# Nanobody substitutions against inorganic pyrophosphatase

The target was inorganic pyrophosphatase.

Target sequence: MINPWHDVQIGKEAPEYVMGVIEIPKGSKGKYELDKKTGMLILDRVLFSAVHYPANYGFIPQTFCEDHDPLDILIISQIDIPSMTLVKAKVIGVMRMIDGGEADDKIIAVAADDQSVNYINDIDELPPHLMKEVHRFFEDYKKLESKEVKVEDFLGRDEAYRIIQESIELYDKNFRTQR

Starting nanobody, numbered sequentially along the chain: QVQLQESGGGLVQAGGSLRLSCAASERISDFYGIGWFRQGPGKEREFAAAINIVFDITYYADSVKGRFTISRDNDKNTVYLQMNSLKPDDTAVYYCAARAKGSGLLFRQLEAYNYWGQGTQVTVSS

Predicted structure:
């Protein structure tokens, strides 16, 4: 059985370009997550708030974070990209946030093959209103679930590269040593 | 040479309002962010509020959220801190700070800021 977390390669151009596995299409009110046991998507929940994902959302394969999940990625594109699609993503920054008292970083990227966005090289080149929408979405989407999320900062691509490299190293330590 | 000048401090009764101004010698749009920090009697300098100039996103310390509002006027090269419902605990010297291009540091961290004003005293009487 294929498990996209382990069986999809991150790509030889990491951390500047990474492969992303889409879980949740842009505009979705459904929160889909990879089921680590089956490799399928599971509907974790329909969002309680009247909000929709502001961009395509998923994870970077062959990464591991302190919360025992793969590193999350938000992939900006002019289209909504179906769940379980592999997307080459150009890394442009990172959103640092606190969710339930714990750090929860999200890589910000643009779809490398989307001409409408692939000219963007760093997060400060994004339209300011788009980033306001991203900020509001992540702080608001759990409010009717009585959970607090705090967006701490948006940082550029060099910090994003460092975080990706750390998550690759942690993955190698935890999953490749079991061979 | 970047220079920041705070103004608008003073004495106010509890429950009152003040608006602080931070005038910059350079265009506000040339900074990544502008923040306000404060130092109360016998306390360390602490974060109060900040604005990410690039994305126009605002940040507030929990102790001031809902009462303080940070804003900017690019034409006047000025950032404002509107302080409402003031409490005696808000008594402090308020410092304006500016940060150039982003780093791995957060907006609430003192170390993220490259340039500092001289401060303006705010005193809230009970």
């Amino acid at each position: 059985m294929i498990n996209p977390w382990h069986d999809v390669q991150i790509g030889k151009e990491a951390p500047e370009y990474v492969m992303g596995v889409i879980e949740i299409p842009k505009g979705s009110k459904g929160k889909y997550e990879l089921d680590k046991k089956t490799g399928m998507l599971i509907l974790d929940r329909v969002l309680f708030s009247a909000v929709h994902y502001p961009a395509n959302y998923g994870f970077i394969p062959q990464t591991f974070c302190e919360d025992h999940d793969p590193l999350d990625i938000l992939i900006i594109s002019q289209i909504d990209i179906p769940s379980m699609t592999l997307v080459k993503a150009k890394v442009i920054g990172v959103m640092r946030m606190i969710d339930g008292g714990e750090a929860d970083d999200k890589i910000i990227a643009v779809a490398a093959d989307d001409q409408s966005v692939n000219y963007i090289n760093d997060i400060d080149e994004l339209p300011p209103h788009l980033m306001k929408e991203v900020h509001r979405f992540f702080e608001d989407y759990k409010k009717l679930e009585s959970k607090e999320v705090k967006v701490e900062d948006f940082l550029g691509r060099d910090e994003a590269y460092r975080i990706i490299q750390e998550s690759i190293e942690l993955y190698d330590k935890n999953f490749r040593t079991q061979r | 040479q970047v220079q920041l000048q705070e103004s608008g401090g003073g004495l106010v009764q509890a429950g009152g309002s003040l608006r602080l101004s931070c005038a910059a010698s350079e265009r506000i749009s040339d900074f990544y962010g502008i923040g306000w920090f404060r130092q109360g009697p016998g306390k360390e300098r602490e974060f109060a509020a900040a604005i990410n100039i690039v994305f126009d996103i605002t940040y507030y310390a929990d102790s001031v959220k809902g009462r303080f509002t940070i804003s900017r006027d690019n034409d006047k090269n000025t950032v404002y801190l509107q302080m409402n419902s003031l409490k005696p605990d808000d008594t402090a010297v308020y410092y304006c700070a500016a940060r150039a291009k982003g780093s791995g540091l957060l907006f609430r961290q003192l170390e993220a800021y490259n340039y500092w004003g001289q401060g303006t005293q705010v005193t809230v009487s009970s």

All structures and outcomes here were computed, with the effect of each substitution inferred from a predicted complex rather than measured.

## 1. Position 104

The first mutant had threonine in place of Gly104, in the binder's CDR3. The starting design had no reliable docked position, so the glycine had no assignable contacts. Once threonine was introduced, the binder was predicted to bind far more tightly, and this mutant became the baseline. Thr104 rested against the target's helical Glu159. Replacing flexible glycine may also have steadied the loop.

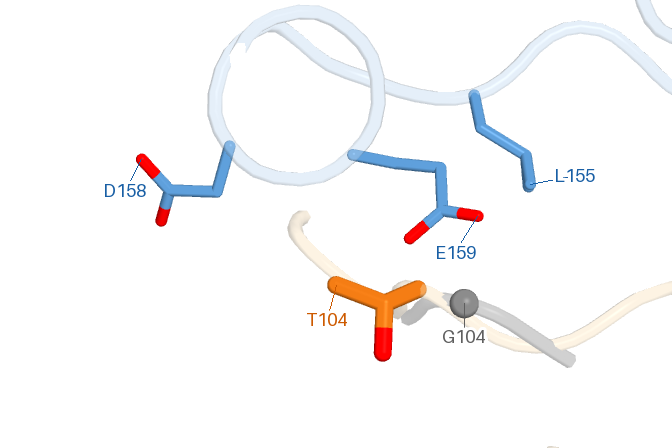
Threonine in place of Gly104 near target Leu155, Asp158 and Glu159, with the old side chain gray, the new orange and target residues blue. Each close-up shows one of several predicted models, with close polar atoms joined by dashes; the description keeps to bonds found in a majority of the models.

## 2. Positions 59, 99 and 104

This mutant combined phenylalanine in place of Tyr59 (CDR2), lysine in place of Arg99 (CDR3) and proline in place of Thr104. Tyr59 had grazed target His135 and the strand from Val151 to Phe154, Arg99 had formed a salt bridge with Asp153, and Thr104 had met Glu159. This form was predicted to grip far less tightly. No dependable complex emerged. Lysine's shorter reach or proline's backbone constraint could have been responsible.

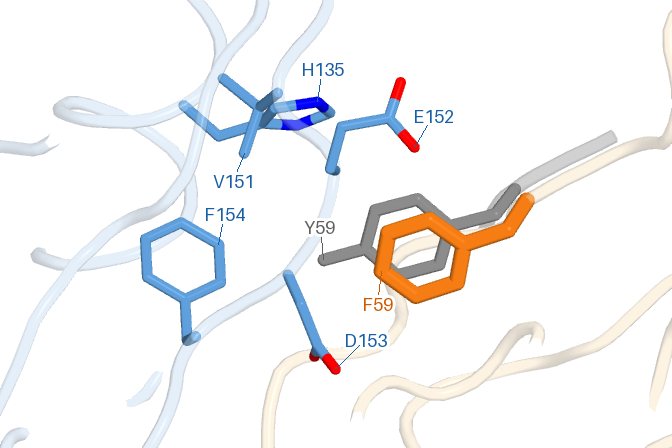
Phenylalanine in place of Tyr59, with target His135 and Val151 through Phe154.

## 3. Positions 55, 104 and 107

Isoleucine went in place of Phe55 (CDR2), valine in place of Thr104 and tyrosine in place of Phe107 (CDR3). On the target, Phe55 had covered Ile123, Pro128 and Met131, and Thr104 had touched Glu159. Phe107 had lain against Glu152 and Asp153, its backbone hydrogen-bonded to the latter. The prediction was a severe impairment, with no settled docking. Isoleucine may have covered the hydrophobic patch poorly, though its effect was not isolated.

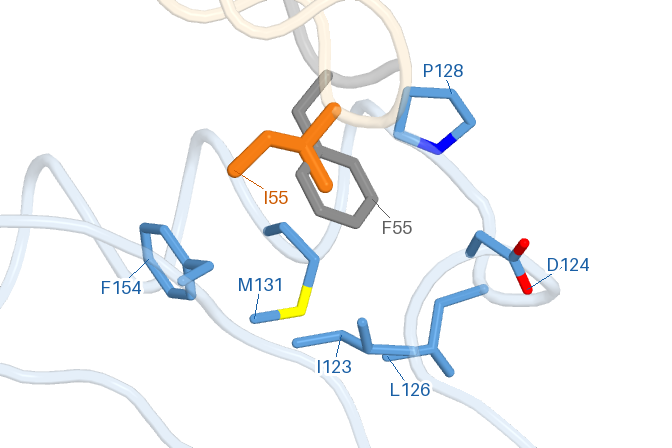
Isoleucine in place of Phe55, with target residues including Ile123, Pro128 and Met131.

## 4. Positions 54, 57 and 59

CDR2 received isoleucine in place of Val54, leucine in place of Ile57 and leucine in place of Tyr59. Val54 had contacted target Asp124, Ile57 had sat against Lys132, His135 and Phe154, and Tyr59 had skimmed His135 and the strand. Together, the substitutions greatly weakened the modelled interaction, and the binder's placement became uncertain. All three positions stayed hydrophobic, suggesting that shape mattered in this loop.

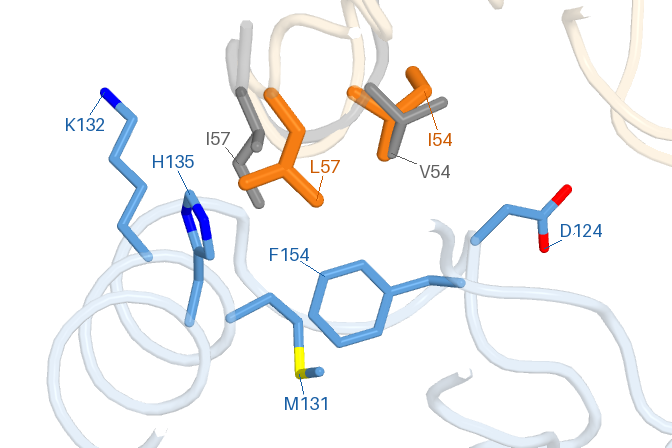
Leucine in place of Ile57 and isoleucine in place of Val54, with target Asp124, Met131, Lys132, His135 and Phe154.

## 5. Positions 103 and 104

This CDR3 mutant had valine in place of Ser103, which had brushed target Leu155, and lysine in place of Thr104, which had rested on Glu159. In this binder, the pair sharply reduced predicted binding. Lysine might have paired with the nearby acidic residues, but no credible complex formed, and the cause remained unclear.

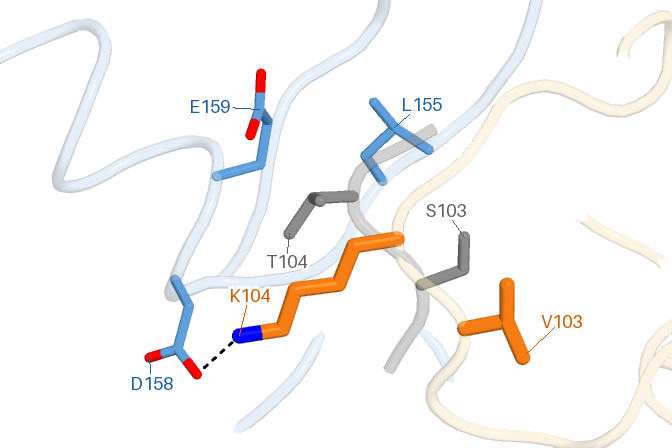
Lysine in place of Thr104 and valine in place of Ser103, with target Leu155, Asp158 and Glu159.

## 6. Positions 32, 55 and 107

The substitutions were tryptophan in place of Tyr32 (CDR1), tryptophan in place of Phe55 and glutamine in place of Phe107. Tyr32 had hydrogen-bonded to the backbone of target Phe154, Phe55 had covered Ile123, Pro128 and Met131, and Phe107 had lain along Glu152 and Asp153. Benchmarked against the baseline, this mutant ranked higher for predicted binding and replaced it.

All three new residues kept most of the old contacts. Trp32 added packing against target Ile123 and Asp124, and Trp55 reached Phe154 and hydrogen-bonded to the Leu126 backbone. Gln107 gained a hydrogen bond to the Glu152 backbone. Elsewhere, binder Ile57 exchanged Phe154 for Met131, and binder Asp56 lost its salt bridge to Lys132. Broader rings and new hydrogen bonds plausibly outweighed that loss, but no single substitution could be credited.

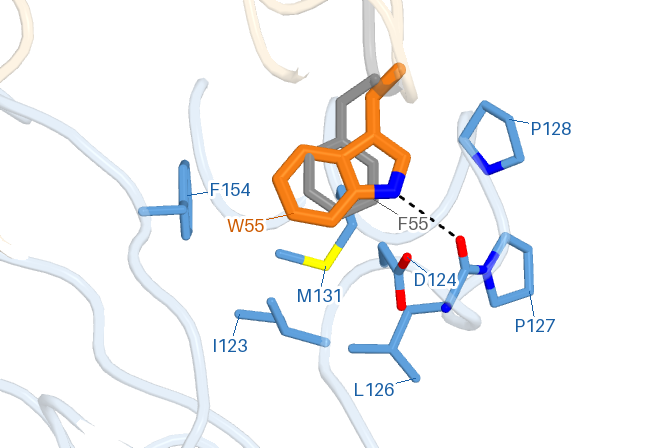
Tryptophan in place of Phe55, with target residues including Ile123, Leu126, Pro128, Met131 and Phe154.

## 7. Positions 105 and 109

CDR3 received phenylalanine in place of Leu105, which had lightly touched target Asp153 and Leu155, and arginine in place of Gln109, which had no lasting contact. With both present, the binder was expected to bind far more loosely. It could not be docked reliably, perhaps because the ring crowded the strand or the added charge disturbed the loop.

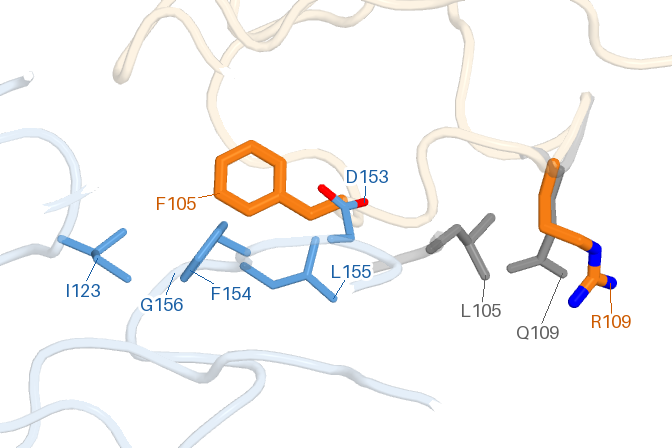
Phenylalanine in place of Leu105 and arginine in place of Gln109, overlaid on the baseline pose with target Ile123 and Asp153 through Gly156.

## 8. Position 109

Arginine in place of Gln109 was tested alone, at a position without a persistent target partner. This form was predicted to grip about as tightly, and the baseline stood. Arg109 also made no lasting contact, although binder Leu106 picked up target Glu152. This pointed to Phe105, alone or in combination, as the previous mutant's likely problem.

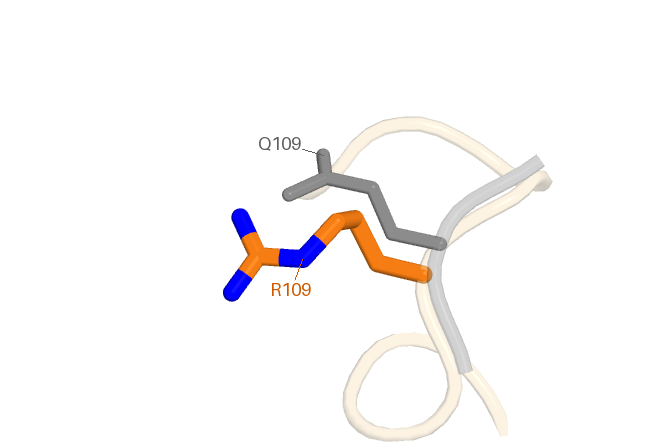
Arginine in place of Gln109, with no target residue close enough to draw.

## 9. Positions 57, 59 and 106

This mutant had valine in place of Ile57, leucine in place of Tyr59 and tyrosine in place of Leu106 (CDR3). On the target, Ile57 had contacted Met131, Lys132 and His135, Tyr59 had grazed His135 and the strand, and Leu106 had leaned on Arg96. The computed verdict was a large impairment.

Val57 now met target His135, Val151 and Phe154, Leu59 met Lys150 and Glu152, and Tyr106 added Asp153. Binder Trp32 and Asn52 also gained strand contacts. However, Trp55 lost its hydrogen bond to Leu126, and binder framework residue Asp62 lost its salt bridge to Lys150. The binder appeared to have shifted toward the strand, trading away useful anchors.

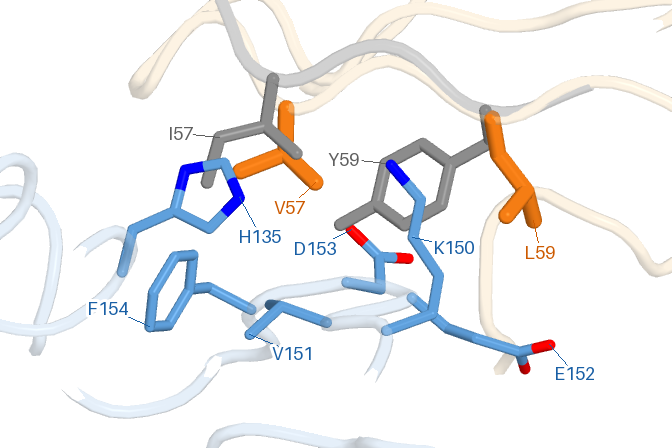
Valine in place of Ile57 and leucine in place of Tyr59, with the old binder overlaid on the new pose beside target His135 and Lys150 through Phe154.

## 10. Positions 57, 59 and 99

Tyrosine went in place of Ile57, glycine in place of Tyr59 and asparagine in place of Arg99. These had respectively contacted the target's Met131–His135 helical stretch, skimmed His135 and the strand, and paired with Asp153. The combination drastically weakened the predicted interaction, leaving no trustworthy complex. Neutral asparagine could not supply the salt bridge, and the reshaped CDR2 may also have fitted poorly.

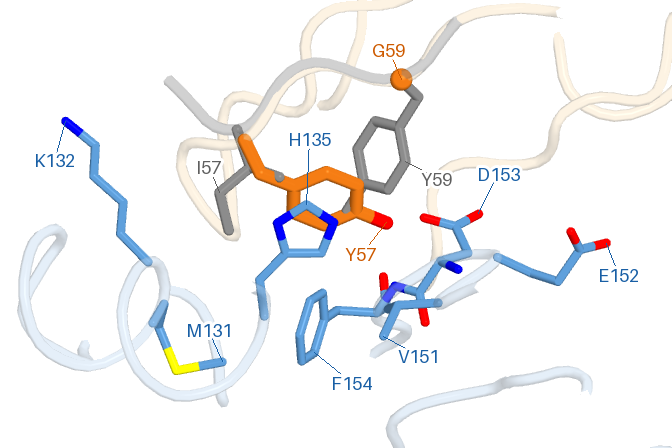
Tyrosine in place of Ile57 and glycine in place of Tyr59, overlaid on the baseline pose with target Met131, Lys132, His135 and Val151 through Phe154.

## 11. Positions 56 and 104

The mutant carried tryptophan in place of Asp56 (CDR2), which had only brushed target Lys132, and leucine in place of Thr104, which had sat on Glu159. In this binder, the pair reduced predicted binding. Trp56 still only brushed Lys132, while Leu104 touched Asp158 as well as Glu159. Hydrophobic groups beside these charged residues may have been a poor match despite the extra contact.

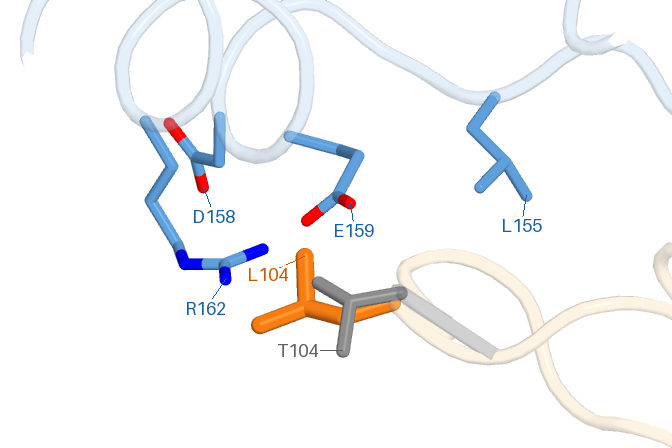
Leucine in place of Thr104, with target Leu155, Asp158, Glu159 and Arg162.

## 12. Positions 32 and 101

Valine went in place of Trp32 and arginine in place of Lys101 (CDR3). Trp32 had covered target Ile123 and Asp124 and hydrogen-bonded to the Phe154 backbone, while Lys101 had grazed Asp124. Against the baseline, this mutant ranked far lower for predicted binding and had no well-defined placement. Losing the indole's surface and hydrogen bond seemed the likelier cause, although arginine was not tested separately.

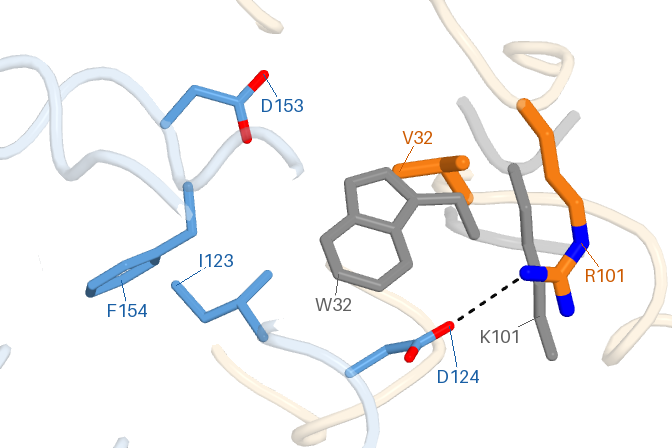
Valine in place of Trp32 and arginine in place of Lys101, with target Ile123, Asp124, Asp153 and Phe154.

## 13. Positions 55, 99 and 103

This mutant had leucine in place of Trp55, tyrosine in place of Arg99 and threonine in place of Ser103. Trp55 had filled the target's hydrophobic patch and bonded to the Leu126 backbone, Arg99 had paired with Asp153, and Ser103 had brushed Leu155. With these substitutions, the binder was predicted to bind much more loosely. Docking was unresolved, plausibly because an aromatic anchor and a salt bridge were removed together.

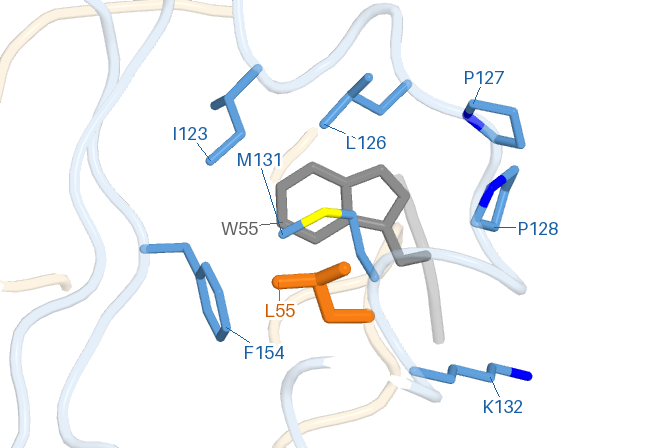
Leucine in place of Trp55, with target residues including Ile123, Leu126, Pro128, Met131 and Phe154.

## 14. Position 105

Glycine went in place of Leu105, which had made only glancing contact with target Asp153 and Leu155. The glycine form was predicted to grip less tightly. Those faint contacts persisted and binder Ile57 regained Phe154, but Thr104 lost Glu159. Leucine may have helped hold CDR3 in a shape that positioned its neighbor.

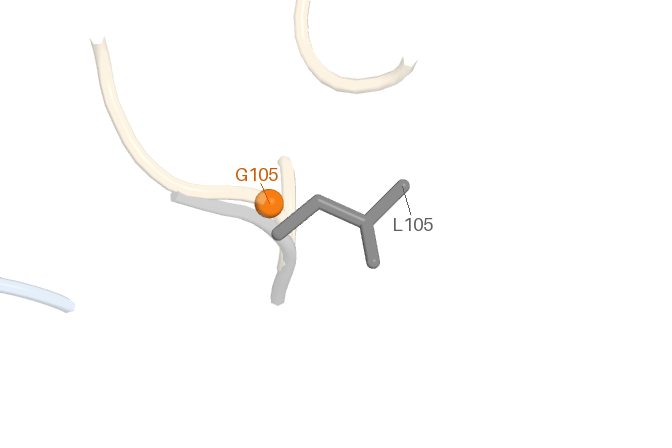
Glycine in place of Leu105, with no target residue close enough to draw.

## 15. Position 108

Serine went in place of Arg108 (CDR3), which had formed a salt bridge with target Glu152 while lying near the similarly charged Lys150. The prediction was a probable wash, and the baseline stood. Ser108 had no lasting target contact, while binder Ile57, Tyr59 and Leu106 gained packing on Phe154, Asp153 and Glu152, respectively. The lost attraction and relieved repulsion may have roughly cancelled.

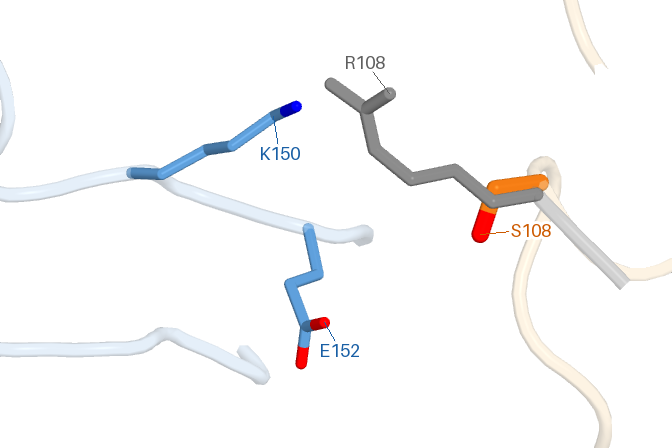
Serine in place of Arg108, with target Lys150 and Glu152.

## 16. Positions 108 and 110

This mutant paired serine in place of Arg108 with proline in place of Leu110, also in CDR3. Arg108 had sat by target Lys150 and Glu152, whereas Leu110 had no persistent contact. Together, the substitutions strengthened the predicted interaction, and both were kept.

Neither new residue steadily touched the target. Binder Leu106 gained Glu152, but it had also done so in two neutral mutants, so the contacts did not explain the gain. Since serine alone had changed little, proline probably contributed in this background, perhaps by stiffening CDR3.

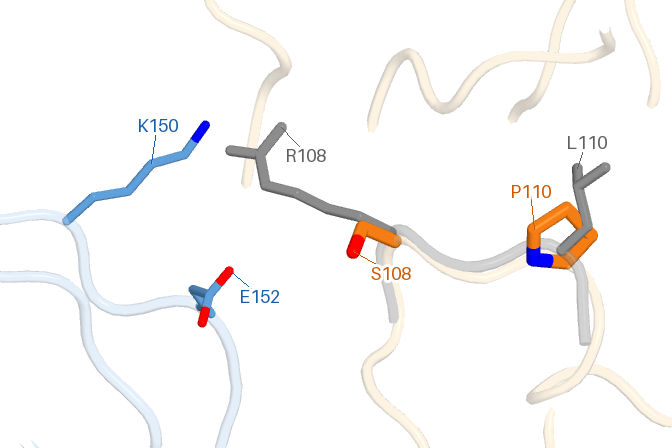
Serine in place of Arg108 and proline in place of Leu110, with target Lys150 and Glu152.

## The best design and what the target favored

Mutant 16 was the best overall, with a confidently modelled interface and far better predicted binding than the start. It carried Trp32, Trp55, Thr104, Gln107, Ser108 and Pro110.

Final sequence: QVQLQESGGGLVQAGGSLRLSCAASERISDFWGIGWFRQGPGKEREFAAAINIVWDITYYADSVKGRFTISRDNDKNTVYLQMNSLKPDDTAVYYCAARAKGSTLLQSQPEAYNYWGQGTQVTVSS

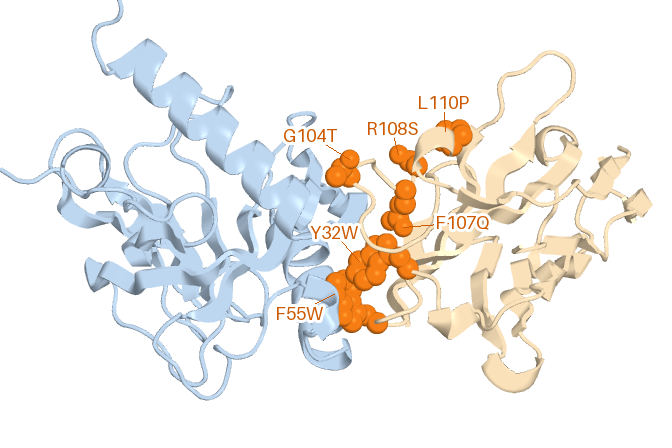
The whole final complex, with the target pale blue, the binder pale orange and side chains that differ from the start as orange spheres.

The predictions favored large aromatics on the target's helical patch: binder Trp32 against Ile123 and Asp124, and Trp55 across Ile123, Pro128, Met131 and Phe154, with a hydrogen bond to the Leu126 backbone. Beside them, the binder's branched Val54 met Asp124, and Ile57 met Met131, Lys132 and His135.

Along the target's strand, binder Gln107 supplied hydrogen bonds to Glu152 and Asp153, Tyr59 rested on Val151 and Glu152, and Leu106 on Arg96 and Glu152. Complementary charges paired binder Arg99 with Asp153, Lys101 with Asp124, and Asp62 with Lys150, despite the nearby Glu148. In CDR3, the predictions favored small, polar threonine at 104 against Glu159, leucine at 105, and serine at 108 together with proline at 110.

They disfavored glycine at binder positions 104 or 105. Mutants that put aliphatic residues at 32 or 55, replaced Arg99, altered Ile57 or Tyr59, or put phenylalanine at 105 also fared badly. Each of those carried several substitutions, so they marked changes to avoid without establishing individual causes.